# Fitting a helical minibinder to bacteriohemerythrin

The surface covered in this study, on bacteriohemerythrin from Rhodocyclus, was a mostly helical patch where leucines and phenylalanines lay beside a scattering of glutamates. An 85-residue minibinder rested its first helix across this patch, while its second helix met the target's C-terminal stretch.

Target sequence: MADVVTWDERYALGFDEIDAQHQALFTLINDIWHAQVRGADRATVDALIGRLERYTREHFAAEEALMRSEGCPEIAAHLAEHQQFIHRVALEREHLGERGVVSLDMLHFLRDWLVSHILRADAAYARFLEQGTPRPGFALSRFFTRFLG

Starting binder: MSARRFIRRAYLNALLFFLRIKEELGDEDRELVKELARDFMEFFEDIDEKFDDPDDLTEEDIRALRRKLKALLRKWRRRVRRRRR

Backbone model:
Amino acid sequence: MADVVTWDERYALGFDEIDAQHQALFTLINDIWHAQVRGADRATVDALIGRLERYTREHFAAEEALMRSEGCPEIAAHLAEHQQFIHRVALEREHLGERGVVSLDMLHFLRDWLVSHILRADAAYARFLEQGTPRPGFALSRFFTRFLG
Amino acid sequence: MSARRFIRRAYLNALLFFLRIKEELGDEDRELVKELARDFMEFFEDIDEKFDDPDDLTEEDIRALRRKLKALLRKWRRRVRRRRR
Repeated sequence: MADVVTWDERYALGFDEIDAQHQALFTLINDIWHAQVRGADRATVDALIGRLERYTREHFAAEEALMRSEGCPEIAAHLAEHQQFIHRVALEREHLGERGVVSLDMLHFLRDWLVSHILRADAAYARFLEQGTPRPGFALSRFFTRFLG
Repeated sequence: MSARRFIRRAYLNALLFFLRIKEELGDEDRELVKELARDFMEFFEDIDEKFDDPDDLTEEDIRALRRKLKALLRKWRRRVRRRRR
């Protein structure tokens, strides 16, 4: 059974956690296609698209919070791209209700959108993070302590 | 990889992991989020206490810290996966 998207090292930004979350998005796209090819019913395919939508929101929210915490530039433009993708996934869920299937062309579009976003927008902020100065005073633990109270 | 670069990457990876898990778990799992925050706090506090300067880390120190962080991420990936079931 062919995958819609296969991870390629070209997509790696060099941060293990970012790359792992991007790989999870690709896995979810493949899960949708594989379920449809195996003849899963509409409800099963809808649930998988829902998982993609939910994981995408969680991933984007974490990226946005990281970008804010680190003072990354152009965060408003990055947020707008994120909302565009989320909107497109929601539209595909709605179209599934009307058509009963998800097209391979649509999954290829989602793949291509994500790859382009990763290689352009995510790469830009990853480069900014690499060039960022260390936290003053080596108080690396300080961020996490705010969640203990 | 230099010690400063390693520390920076370790921090950013931990931070992104924490932020995503926090989004996934939500308010009803506040105790799990606190436990995760404590695990990361202790990991980085150990670094803050042992080394005055990131450049004091040896290659052996970096390897040990990398293994410890990887184990911590693996622990929490499993715990979160079980929680969702």

Every structure and binding outcome described here was predicted by computer, and none was measured. A script chose the swaps, making each on the best design so far.

## Step 1: R9E

Swapping Arg9 in the binder's first helix for glutamate was predicted to weaken binding greatly. The arginine had formed a salt bridge with the target's Glu130, packed against Phe15 and hydrogen-bonded to the Gly14 backbone. The variant could not be placed reliably, but setting a negative charge beside Glu130 plausibly turned attraction into repulsion.

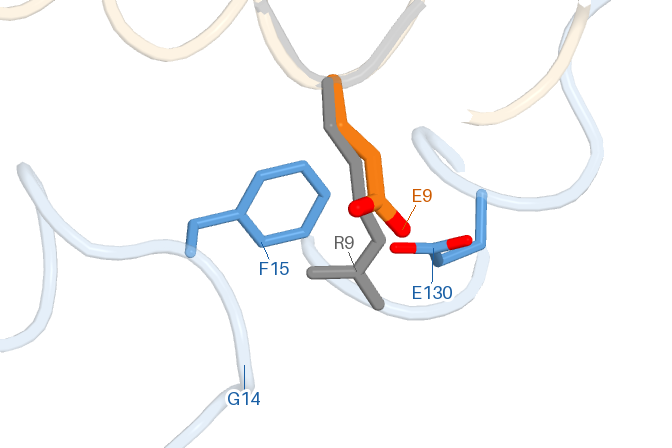
R9E laid onto the earlier design's pose, with the old side chain in gray, the new one in orange, and the target's Gly14, Phe15 and Glu130 in blue. Only one of the repeated predictions is pictured each time, with dashes for its possible hydrogen bonds; the text goes by what most predictions agree on, which may be fewer bonds.

## Step 2: R5F

R5F, one helical turn earlier, also ranked far lower. The binder's Arg5 had paired with the same target residue, Glu130, and phenylalanine has no charge to offer a carboxylate. Again the binding position was uncertain, so the lost salt bridge was only a likely cause.

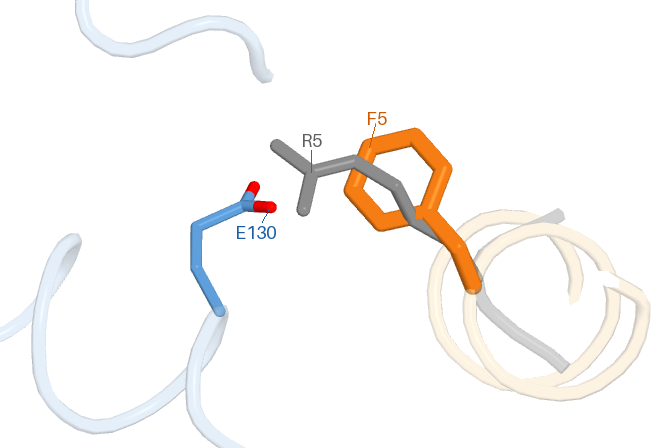
R5F beside the target's Glu130.

## Step 3: A37V

With A37V in the second helix, predicted affinity decreased. Alanine had only grazed the target's Phe144, Phe147 and Leu148, whereas valine packed against Phe144 and Leu148. Contacts shifted elsewhere too, with the binder's Leu16 leaving the target's Gln21. The extra bulk may have nudged the binder, and branched valine is also less suited to a helix than alanine.

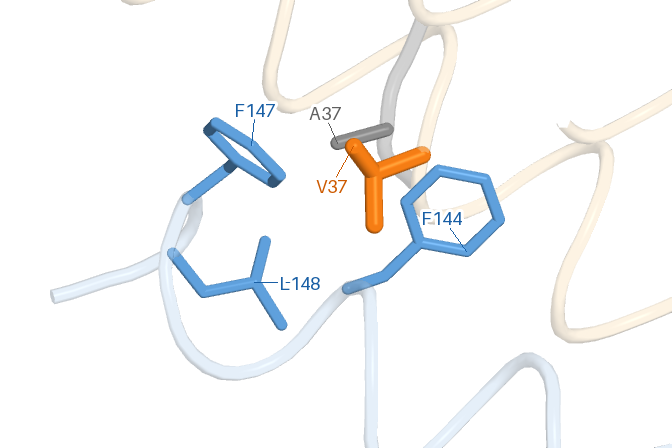
A37V with the target's Phe144, Phe147 and Leu148.

## Step 4: R9I

Isoleucine at binder position 9 came out far behind in the prediction. It kept the packing on the target's Phe15 but lost both the Glu130 salt bridge and the hydrogen bond to the Gly14 backbone. Hydrophobic contact alone was apparently not enough here.

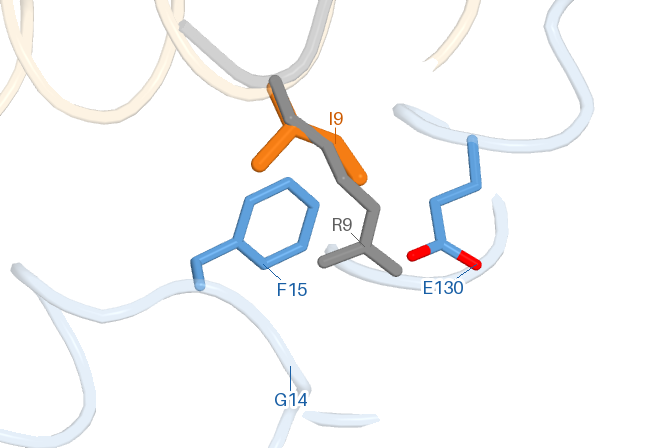
R9I with the target's Gly14, Phe15 and Glu130.

## Step 5: K34F

The second-helix swap K34F ranked lower. Lysine had hovered near the target's Phe147, Leu148 and Gly149, and the new ring settled against Leu148. The first helix gained some contacts and shed others, including Arg20's with the target's Ala62. These mixed changes gave no clear explanation.

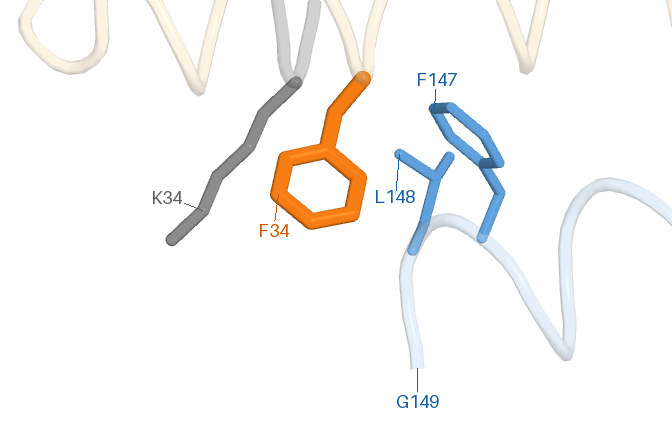
K34F near the target's Phe147, Leu148 and Gly149.

## Step 6: D48E

D48E, also in the second helix, left predicted affinity about the same and was not kept. Aspartate had touched the target's Ala139 and Leu140 and hydrogen-bonded to the backbone of Leu140 and Ser141. The longer glutamate packed on Phe138 and bonded to Ser141 through both backbone and side chain, seemingly an even trade.

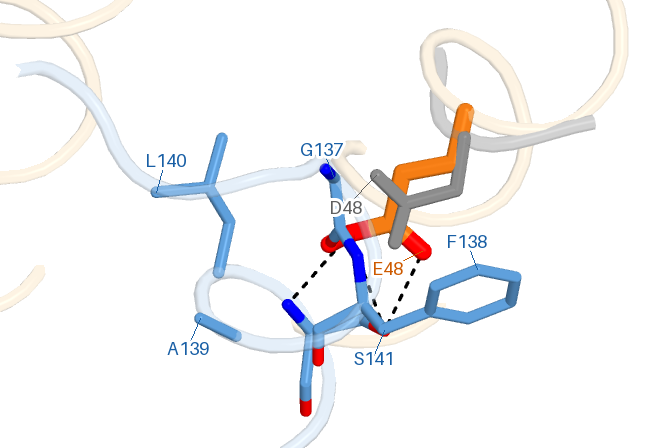
D48E alongside target residues Gly137 to Ser141.

## Step 7: I7V

Trimming Ile7 in the first helix to valine made little difference to the prediction, so isoleucine stayed. It had only brushed the target's Leu140, and valine sat just as loosely by Pro134 and Leu140. There was probably little packing to lose.

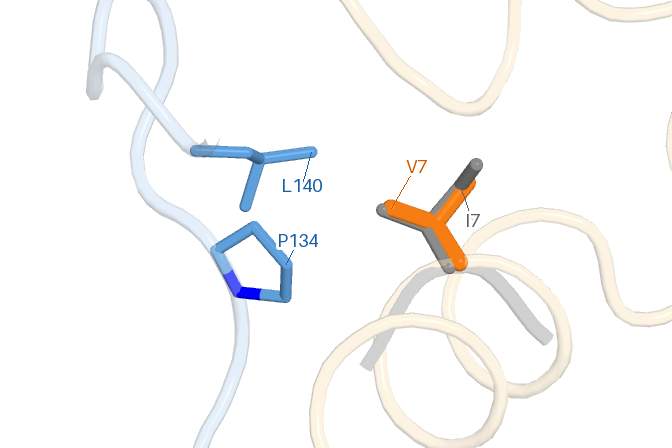
I7V near the target's Pro134 and Leu140.

## Step 8: R9H

With histidine at binder position 9, predicted affinity increased, and R9H became the best design so far. Arginine's salt bridge and its bond to the target's Gly14 backbone gave way to a ring that packed on Phe15 and Glu130 and hydrogen-bonded to Glu130. Set beside glutamate and isoleucine, this suggested that the site favored a hydrogen-bond donor that could also pack, without requiring a full positive charge.

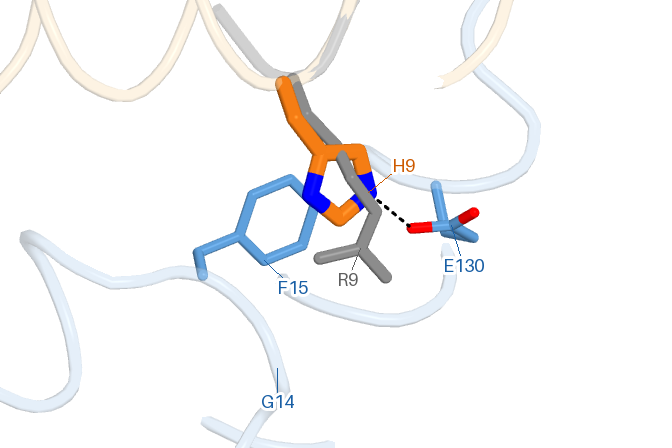
R9H with the target's Gly14, Phe15 and Glu130.

## Step 9: Y11M

Y11M, made on the His9 design, was predicted to weaken binding sharply. The first-helix tyrosine had lain against the target's Leu140 and Phe144, but methionine reached only Leu140. A slim, flexible chain probably could not replace a broad ring against this aromatic surface.

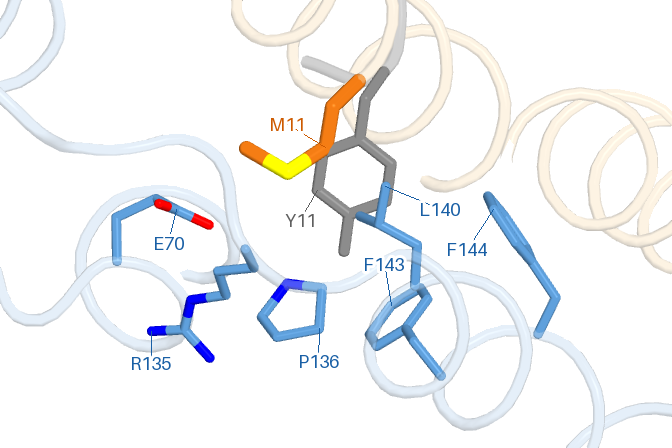
Y11M amid the target's Glu70, Arg135, Pro136, Leu140, Phe143 and Phe144.

## Step 10: D48E

Tried again alongside His9, D48E ranked about level and was not adopted. Glutamate kept aspartate's bonds to the target's Leu140 and Ser141 backbone, added one to the Ser141 side chain, and traded packing on Leu140 for Ala139. The binder's Arg8 meanwhile lost its links to the target's Glu70 and Leu129, perhaps offsetting any gain.

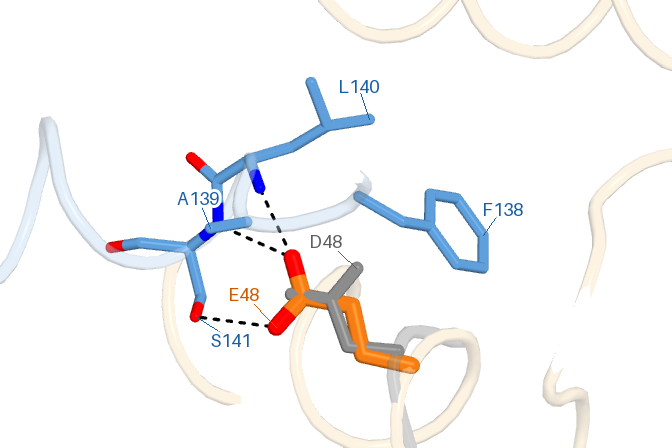
D48E with the target's Phe138, Ala139, Leu140 and Ser141.

## Step 11: N13Q

Lengthening Asn13 in the first helix to glutamine caused a large decrease in predicted affinity. Asparagine had hydrogen-bonded to the backbone of the target's Asp16 and Glu17, while glutamine merely skimmed Asp16. The binder's His9 also lost its bond to Glu130. Both residues carry an amide, so the extra carbon likely spoiled a precise fit.

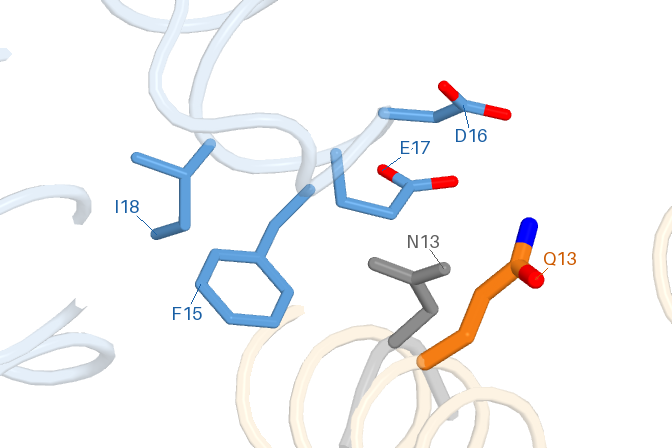
N13Q beside the target's Phe15, Asp16, Glu17 and Ile18.

## Step 12: K22T

K22T, near the end of the first helix, came out behind in the prediction. Lysine had rested on the target's Phe147, and threonine made no lasting contact. The long carbon stem of lysine can serve as hydrophobic packing, which threonine was probably too short to supply.

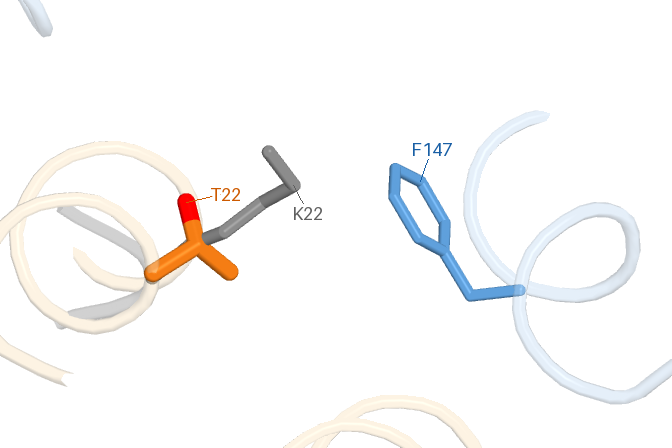
K22T beside the target's Phe147.

## Step 13: F17N

Replacing the binder's Phe17 with asparagine ranked far lower. This first-helix ring had packed against the target's Glu17, which asparagine hardly reached, and the binder's Leu19 also slipped off the target's Leu66. The loss was large for so modest a contact, so the ring may also have supported the binder's own fold.

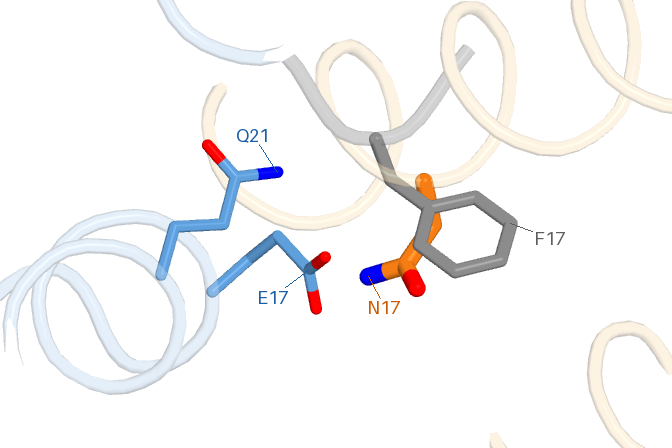
F17N with the target's Glu17 and Gln21.

## Step 14: L12W

Predicted affinity decreased when Leu12 in the first helix became tryptophan. Leucine had nestled among the target's Phe15, Glu70 and Leu129. Tryptophan kept Phe15 and Leu129, but the binder's Arg8 lost its salt bridge to Glu70 and its hydrogen bond to the Leu129 backbone. The large ring may have crowded its neighbor away.

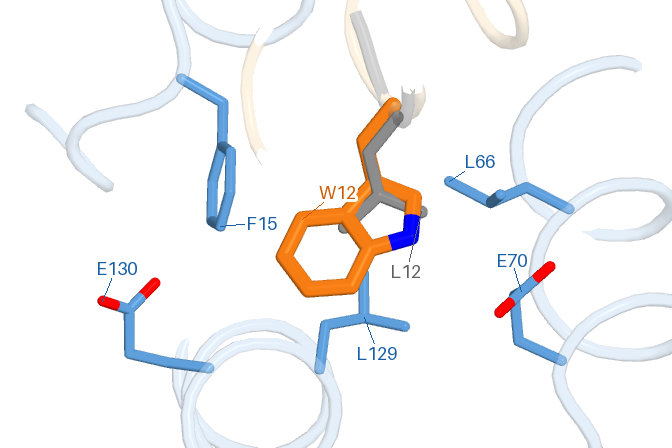
L12W among the target's Phe15, Leu66, Glu70, Leu129 and Glu130.

## Step 15: R38L

R38L in the second helix was predicted to weaken binding. Leucine packed on the target's Leu148, which arginine had scarcely touched, but the binder's Ile7 and Asp48 both lost contact with the target's Leu140. As with A37V and K34F, new packing on Leu148 did not pay, possibly because it shifted the rest of the binder.

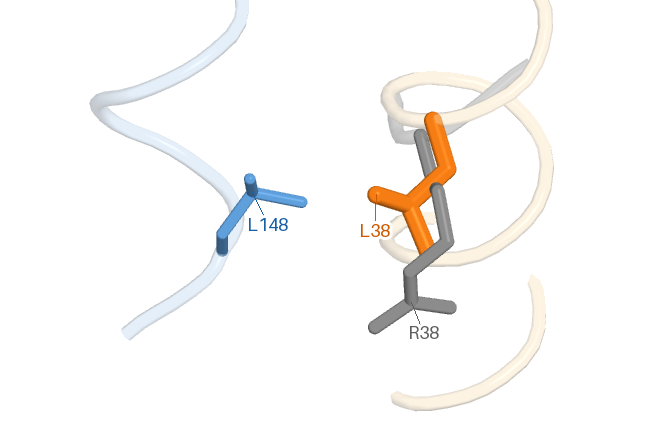
R38L beside the target's Leu148.

## Step 16: R77H

R77H, in the third helix, left predicted affinity essentially unchanged, and arginine was retained. Its salt bridge with the target's Glu17 vanished, and histidine found no regular partner. That pairing evidently added little, perhaps because water competes well for charges at the edge of an interface.

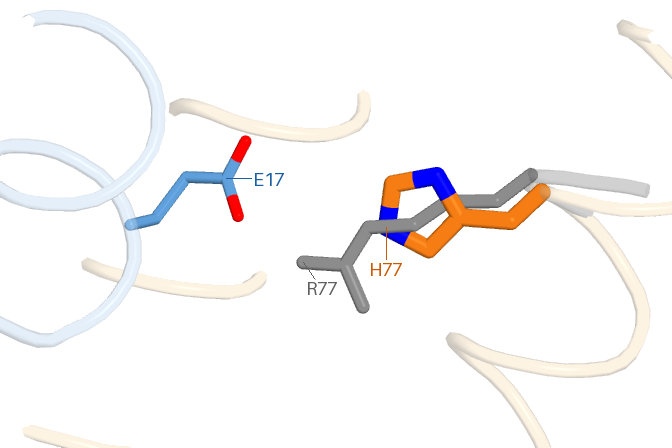
R77H near the target's Glu17.

## Step 17: L16D

Aspartate in place of the binder's Leu16 came out far behind in the prediction. This leucine sat in the middle of the first helix's binding face, against the target's Glu17, Ile18, Gln21, Ala62 and Leu66. No dependable arrangement emerged for the variant. Burying a negative charge in a partly hydrophobic site with acids nearby would be expected to cost a great deal.

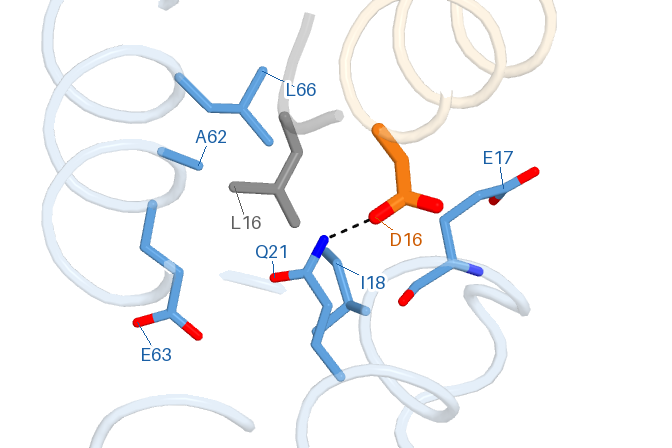
L16D among the target's Glu17, Ile18, Gln21, Ala62, Glu63 and Leu66.

## Step 18: E23D

Shortening Glu23 to aspartate at the end of the first helix ranked much lower. Glutamate had packed on the target's Glu58 and Ala61, while aspartate only grazed Ala61, and the binder's Leu16 lost touch with Gln21. With the charge unchanged, shorter reach and aspartate's poorer fit in helices were the likelier causes.

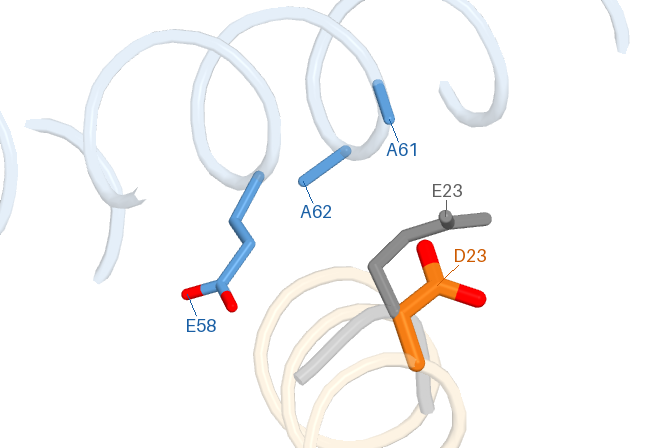
E23D with the target's Glu58, Ala61 and Ala62.

## Step 19: L12V

L12V was predicted to strengthen binding and was carried forward with His9. Valine kept only the target's Phe15 of leucine's partners, giving up Glu70 and Leu129, while the binder's Leu16 gained contact with the target's Glu63. Together with the tryptophan result, this suggested a tight spot where a smaller side chain let the helix settle better, though the contacts alone did not establish that.

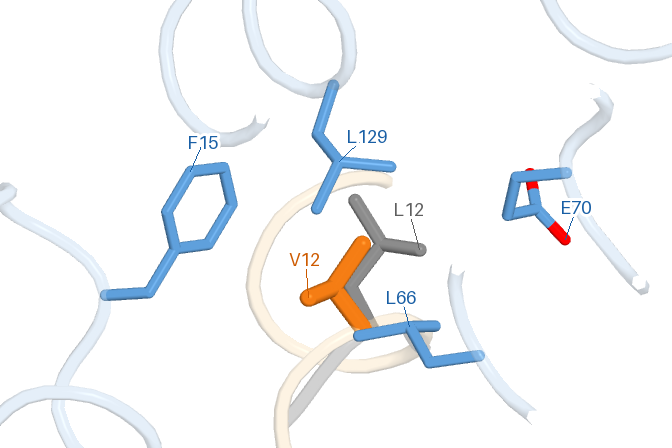
L12V among the target's Phe15, Leu66, Glu70 and Leu129.

## What this target wants from a binder

The best design overall carried R9H and L12V. It ranked far higher than the starting binder, and its interface was predicted with confidence.

Final binder: MSARRFIRHAYVNALLFFLRIKEELGDEDRELVKELARDFMEFFEDIDEKFDDPDDLTEEDIRALRRKLKALLRKWRRRVRRRRR

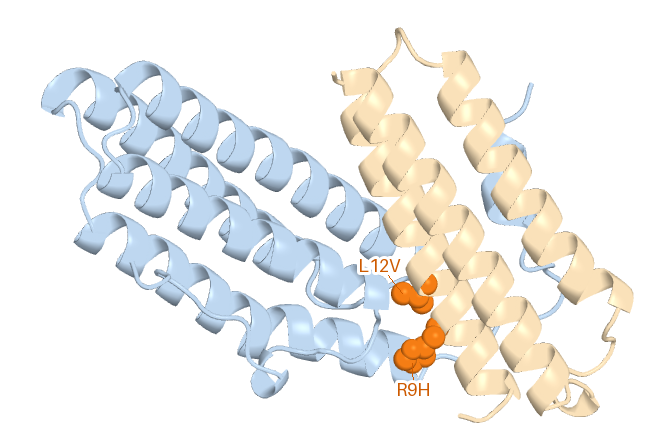
The final complex, with the target in pale blue, the binder in pale orange and the side chains that differ from the start as orange spheres.

The predictions favored an interface carried mainly by the first helix. Near the target's Glu130, they preferred arginine at binder position 5 and histidine at 9, which in the final model also bonded to the Gly14 backbone. Further along, they favored an aromatic ring at 11, a small hydrophobic residue at 12, asparagine at 13 for the target's backbone, leucine at 16 and phenylalanine at 17. Lysine at 22 and glutamate at 23 had the reach that shorter replacements lacked.

The binder's Leu15, Phe18, Leu19, Phe40, Met41 and Phe44 supplied further hydrophobic packing, and Arg8 and Arg20 paired with the target's Glu70 and Glu58, but none of these was varied. Positions 7, 48 and 77 tolerated the swaps tried.

The predictions argued against acids at binder positions 9 and 16, purely hydrophobic side chains facing the target's Glu130, extra bulk at 12 or 13, and added hydrophobic packing on the target's Leu148 from positions 34, 37 or 38.